Researcher: The target is a metal-sulfur cluster biosynthetic enzyme from Spirochaetia, or possibly one domain of it: MSDETQNPQIDASAEPSAPESAPASGSTEASGPSAPGSQTETIDQIWKEIGTVADPEIGIAITELGLVYDVQLDGDRALVTMTLTSMGCPVGPQIQTAVHGACLRVEGIEDAEVEIVFSPPWNPREMASEEAQMMLGIY

The starting nanobody, numbered sequentially along its chain, is: QVQLQESGGGLVQAGGSLRLSCAASGSIFEIYNVGWYRQAPGKQRELVAVIRIRGPDYADSVKGRFTISRDNAKNTVYLQMDSLRPEDTAVYYCNAVPRTRPGLEYWGQGTQVTVSS

Here is the predicted structure of the unmutated complex.
Amino acid sequence: MSDETQNPQIDASAEPSAPESAPASGSTEASGPSAPGSQTETIDQIWKEIGTVADPEIGIAITELGLVYDVQLDGDRALVTMTLTSMGCPVGPQIQTAVHGACLRVEGIEDAEVEIVFSPPWNPREMASEEAQMMLGIY
Amino acid sequence: QVQLQESGGGLVQAGGSLRLSCAASGSIFEIYNVGWYRQAPGKQRELVAVIRIRGPDYADSVKGRFTISRDNAKNTVYLQMDSLRPEDTAVYYCNAVPRTRPGLEYWGQGTQVTVSS
Repeated sequence: MSDETQNPQIDASAEPSAPESAPASGSTEASGPSAPGSQTETIDQIWKEIGTVADPEIGIAITELGLVYDVQLDGDRALVTMTLTSMGCPVGPQIQTAVHGACLRVEGIEDAEVEIVFSPPWNPREMASEEAQMMLGIY
Repeated sequence: QVQLQESGGGLVQAGGSLRLSCAASGSIFEIYNVGWYRQAPGKQRELVAVIRIRGPDYADSVKGRFTISRDNAKNTVYLQMDSLRPEDTAVYYCNAVPRTRPGLEYWGQGTQVTVSS
């Protein structure tokens, strides 16, 4: 990986380098189904598609709200861990279904598991993007 | 802002053990995936282990020998390294990556681990 932005020799790193190579590229990656595909690219595409899903009560993308806690792959199966703005959210199943559909739009993904968790509890001051915090009226 | 400080590196004979610590300046486990990378001279940095929300994940080369763990009260992540080999010689870096994208990631300064034969 020749991206100068991901090693500590740049010190405070000019860009917060995701290990975009997922240098942890281990043996668990799906081989070959991703078009220019590494597992990192597939995970990035899943994040992009999930980012089209908005909380229908708030109207802000769930990724901007910080509701998506992780995206992993198990072969061609996406594993999404996420939360809701509250434990009693009546639109939770609708969001889950939308996230599941978003994962399936990604080339090479044949299935998705979307798990709702409430630990850690959602904290928008720490988890939502600056833009989402402004839209929510918190700073 | 997360600041990370590693400790516990040193010189050890092959077959020995070390425990690395990564102390964070703030609460990190609620919003970050935290883990360890290493870089040997002339090689690219590689993932060693990471604590994700679904649990720990390990590089194949260390599976069964290294254990990552955390102490939430101390805001600290540990890497227990057993059955060390000369090939484990590297600078080990702690890393914290926010779960949301685009990822802002934070790195420690690194701690040297040297395994002599």

Where does it sit?

Modeller: Its three binding loops, the CDRs, cover a surface that mixes acidic groups, such as the target's D44, D70 and E115, with nonpolar ones, such as W47, Y69 and P120. All structures and binding effects here come from prediction, not laboratory measurement.

Researcher: Does the E30R/E105Y variant hold the target more tightly?

Modeller: Seemingly not; its predicted grip loosens sharply. E30 in CDR1 rests on the target's P120, while E105 in CDR3 has no steady partner. The variant finds no reliable pose, and neither swap can be singled out.

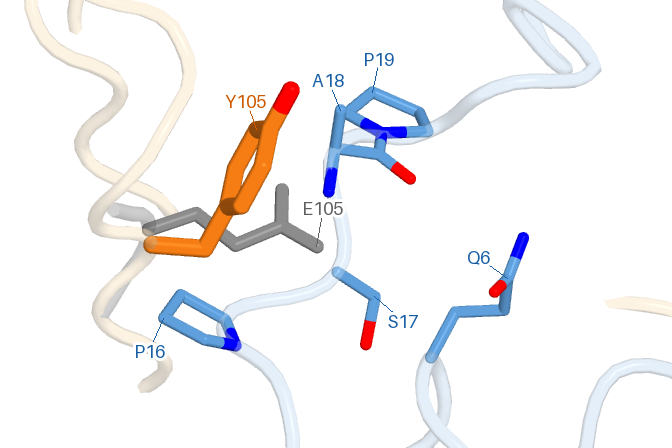
E105Y on the earlier pose near target Q6 and P16 to P19, with the old side chain gray, the new one orange and target residues blue. Each close-up shows one of several predicted models, with close polar atoms joined by dashes; the discussion ignores those that don't recur across predictions.

Researcher: What happens to binding with R52E/R54I, in CDR2?

Modeller: Predicted binding falls steeply. R52 forms a salt bridge with the target's D70, and R54 forms them with E113 and E115 while hydrogen bonding to T81 and the V80 backbone. Removing both positive charges and adding a negative one beside these acids may explain why no dependable pose remains.

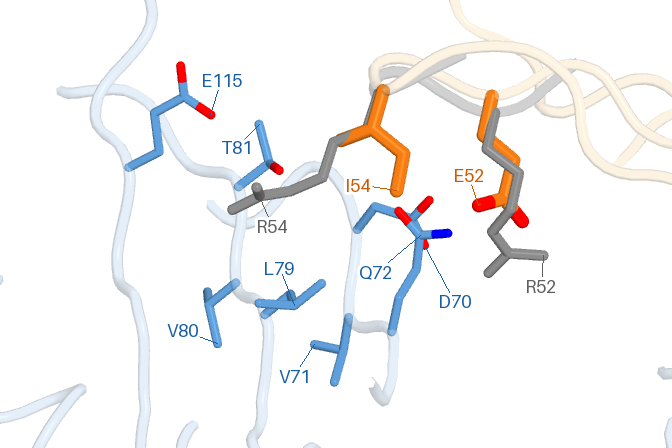
R52E/R54I on the earlier pose, with target D70, Q72, T81 and E115.

Researcher: Should E105Q alone go into the affinity-maturation round?

Modeller: Optional; predicted binding seems unaffected. The pose shifts, and the previously unpartnered position only grazes the target's T28 and E29, so its charge seems to matter little. The baseline, our best design so far, stays unchanged.

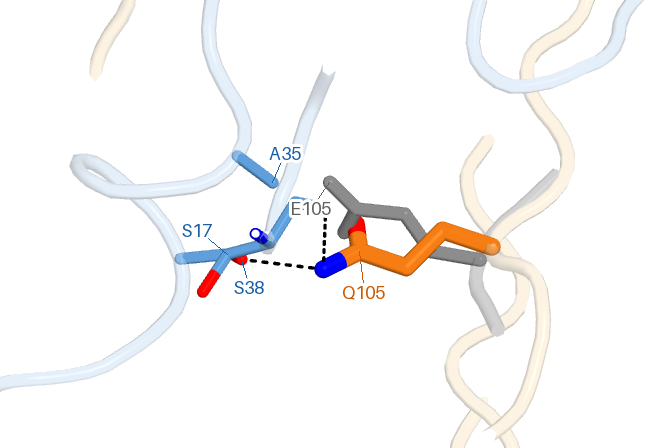
E105Q, with the old binder laid onto the new pose, near target S17, A35 and S38.

Researcher: Does R101N, in CDR3, tighten the hold?

Modeller: Seemingly not; the modelled grip weakens. Arginine pairs with the target's D44 and lies against W47. Short, neutral asparagine probably cannot do both jobs, and the placement becomes uncertain.

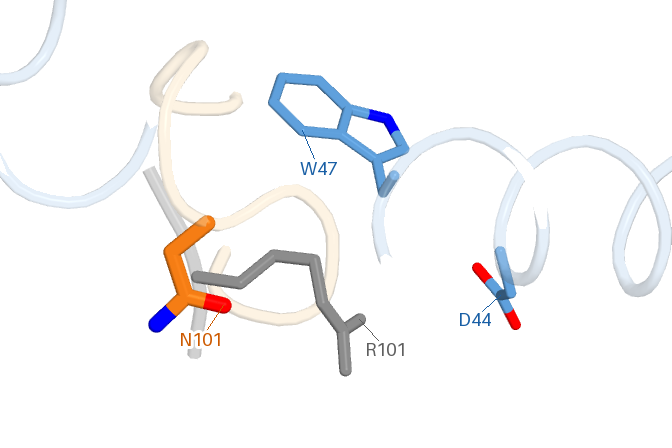
R101N with target D44 and W47.

Researcher: What happens with I31V/R52F?

Modeller: Predicted binding drops heavily. I31 in CDR1 nestles against the target's E126 and M127. Valine shortens that reach, and phenylalanine cannot keep R52's salt bridge to D70. Either could account for the lack of a convincing pose.

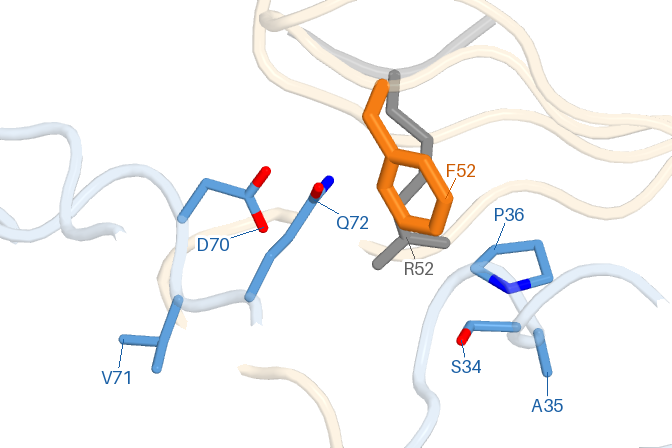
R52F with target D70, V71 and Q72.

Researcher: Should I53L, in CDR2, go forward?

Modeller: No; it is predicted to undermine binding badly. I53 fits against the target's Y69, D70 and T81. Leucine is equally large and greasy but branches farther from the backbone, and it yields no trustworthy pose. That suggests shape matters here.

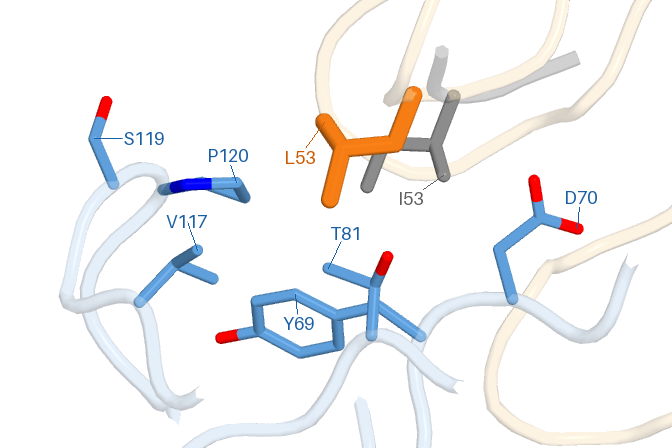
I53L with target Y69, D70 and T81.

Researcher: Does I53T/R54W grip more tightly?

Modeller: Seemingly not; the computed hold is far looser. Threonine puts a smaller, polar group where I53 meets the target's Y69, and tryptophan removes R54's charge beside E113 and E115. Both could contribute to the unsettled pose.

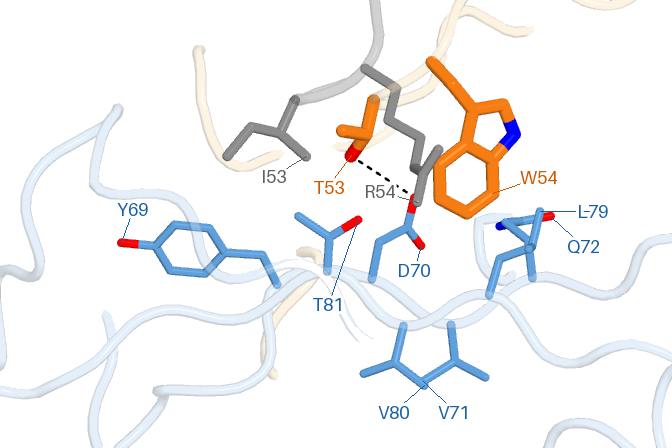
I53T/R54W with target Y69, D70, V80 and T81.

Researcher: What happens with V97W/L104N, in CDR3?

Modeller: Binding is predicted to go down. Neither original residue steadily touches the target, and the variant has no clear placement, so contacts don't explain this. The swaps might disturb the loop's own shape.

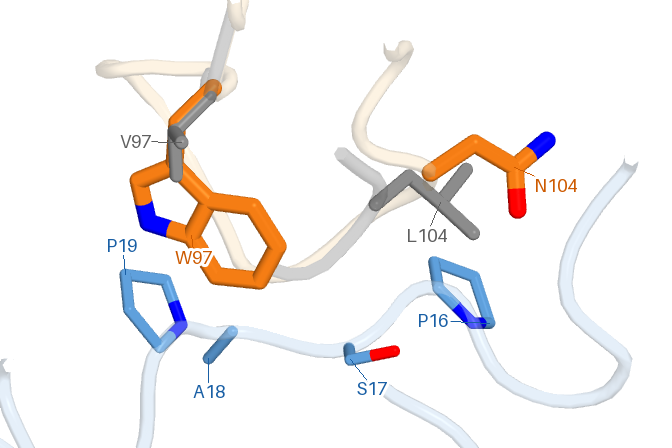
V97W/L104N on the earlier pose, near target P16 to P19.

Researcher: Should P102L/E105Q, also in CDR3, go into the round?

Modeller: Yes; it gives a large predicted boost and becomes the baseline. P102 has no steady partner, but in the shifted pose L102 settles against the target's E64, A128 and S129. Q105 merely brushes G26 to T28. Since E105Q alone changes little, leucine probably drives the gain by burying more surface.

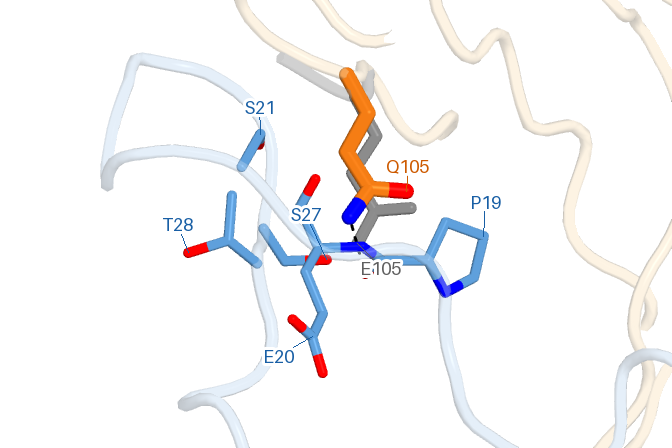
E105Q, with the old binder laid onto the new pose, near target P19 to S21, S27 and T28.

Researcher: Does R52Y/Y58L, in CDR2, hold on better?

Modeller: Seemingly not; the predicted grip loosens. Y52 still touches the target's D70 and Q72, but without arginine's salt bridge, and position 58 makes no steady contact either way. The binder shifts, gaining hydrogen bonds to D70 and E29 elsewhere while its I53 leaves T81. The lost charge is a plausible cause, though this step doesn't isolate it.

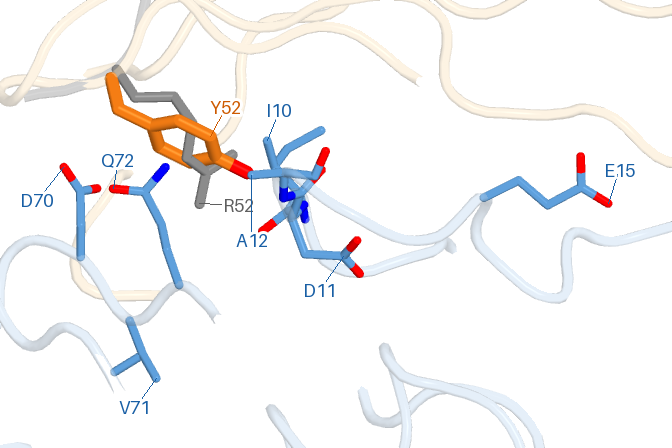
R52Y with target D70, V71 and Q72.

Researcher: What happens with P56I/V97Q?

Modeller: Predicted binding goes far down. Position 56 in CDR2 has no steady partner before or after, and Q97 in CDR3 only skims the target's S31 as the pose moves. These contacts don't explain such a loss.

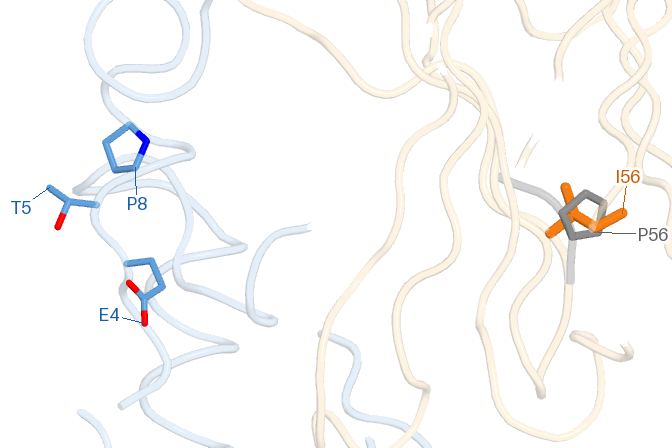
P56I near target E4, T5 and P8.

Researcher: Should D57Q, in CDR2, go forward?

Modeller: Yes; it is predicted to help and joins the baseline. D57 has no steady contact, whereas Q57 lightly touches the target's Q72, which the binder's R52 leaves as the pose shifts. That contact is slight, so shedding a negative charge near an acidic surface may matter more.

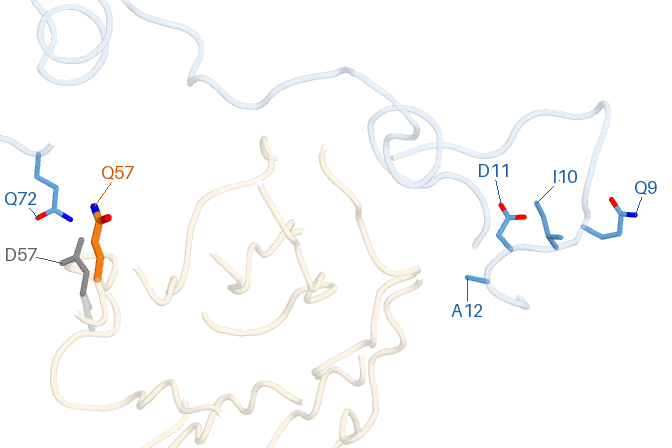
D57Q with target Q9 to A12 and Q72.

Researcher: Does R54K/R99M hold more tightly?

Modeller: Seemingly yes; predicted binding improves, and both swaps enter the baseline. K54 keeps the salt bridge to the target's E115 but gives up the hydrogen bond to T81. In CDR3, M99 keeps arginine's contact with Y69 and adds P120, nonpolar surfaces that suit methionine.

With the shift, the binder's I31 reaches P120 while E30 and I53 leave it. R52 regains the target's Q72, and Q57 now hydrogen bonds to that residue. Neither swap can take the credit alone.

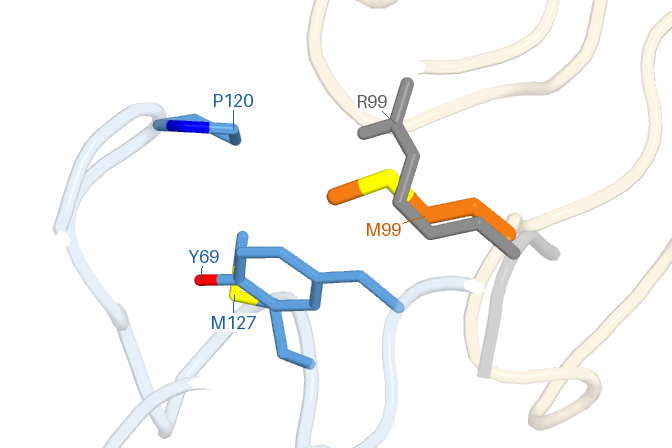
R99M with target Y69, P120 and M127.

Researcher: What happens with I53R?

Modeller: Predicted binding falls a long way. Arginine abandons isoleucine's place on the target's Y69, D70 and T81, reaching instead to V117 and the S119 backbone. The binder moves, and its I31 loses P120. As with leucine, a poor fit seems likely, and new hydrogen bonds don't compensate.

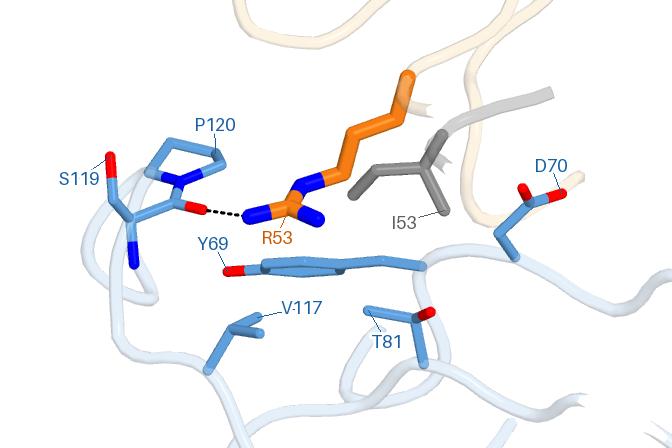
I53R with target Y69, D70, T81, V117 and S119.

Researcher: Should N33R, in CDR1, go into the round?

Modeller: No; it is expected to weaken binding. N33 has no steady partner, while arginine gains a salt bridge to the target's D70 and a hydrogen bond to the Y69 backbone. But the pose shifts, and the binder's I31, I53 and Q57 lose the target's P120, D70 and Q72, respectively. The new contacts may cost more than they add.

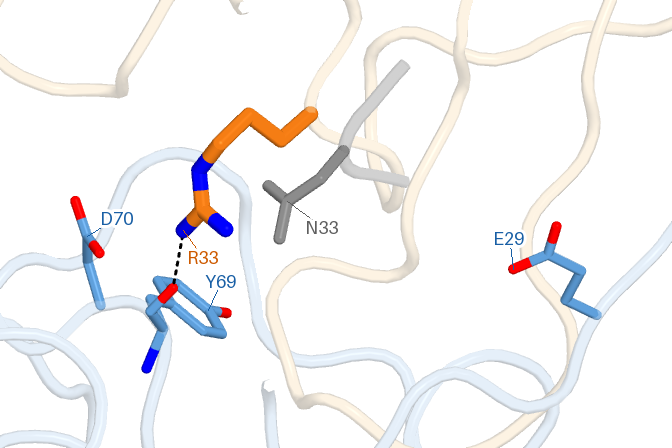
N33R with target E29, Y69 and D70.

Researcher: Does M99F/L102P tighten the grip?

Modeller: Seemingly not; the modelled hold is much weaker. F99 still meets the target's Y69 and P120, but in a different pose, with P102 on W47 instead of leucine's patch at E64, A128 and S129. This fits leucine being important, though phenylalanine may share the blame.

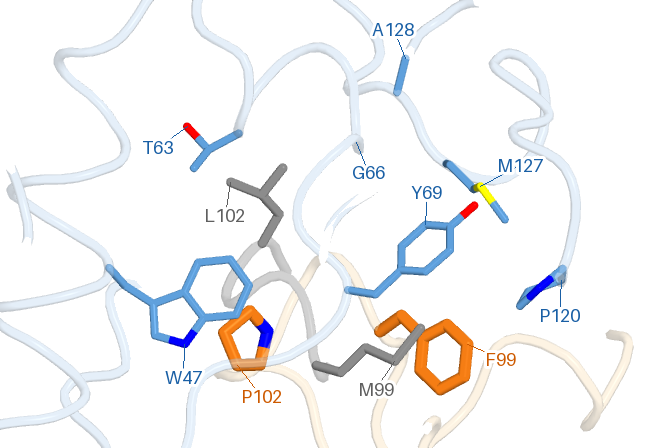
M99F/L102P with target W47, Y69, P120 and A128.

Researcher: Which design comes out best overall?

Modeller: The one carrying R54K/D57Q/R99M/P102L/E105Q. It has a confidently modelled interface and is predicted to bind far better than the start: QVQLQESGGGLVQAGGSLRLSCAASGSIFEIYNVGWYRQAPGKQRELVAVIRIKGPQYADSVKGRFTISRDNAKNTVYLQMDSLRPEDTAVYYCNAVPMTRLGLQYWGQGTQVTVSS

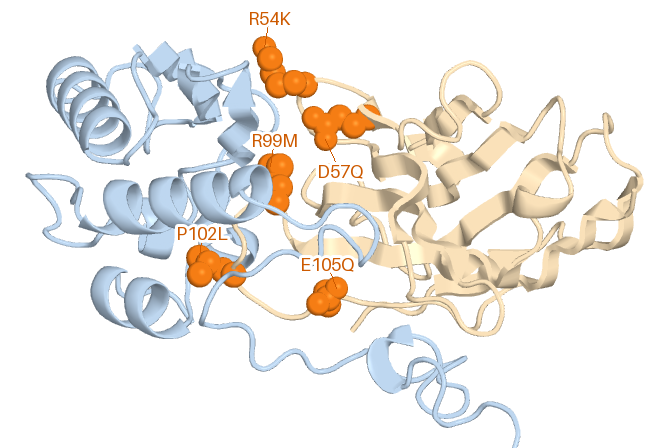
The final complex, with the target pale blue, the binder pale orange and changed side chains as orange spheres.

Researcher: So what does this target want from a binder?

Modeller: The predictions favor positive side chains facing its acids: the binder's R52 at D70, K54 at E115, and R101 at D44 beside W47. Neutral, polar Q57 suits the target's Q72.

They also favor well-fitted nonpolar side chains: the binder's I53 on Y69, D70 and T81, I31 on P120, E126 and M127, M99 on Y69 and P120, and L102 on E64, A128 and S129. The binder's T100 against the target's G66, and a hydrogen bond from framework R45 to the target's Q9 backbone, complete the interface, though neither is varied.

They argue against replacing I53, even with leucine, removing those positive charges, or adding arginine at binder position 33. Residues without steady contacts also need care, since paired swaps involving V97 lower predicted binding for reasons the contacts don't reveal.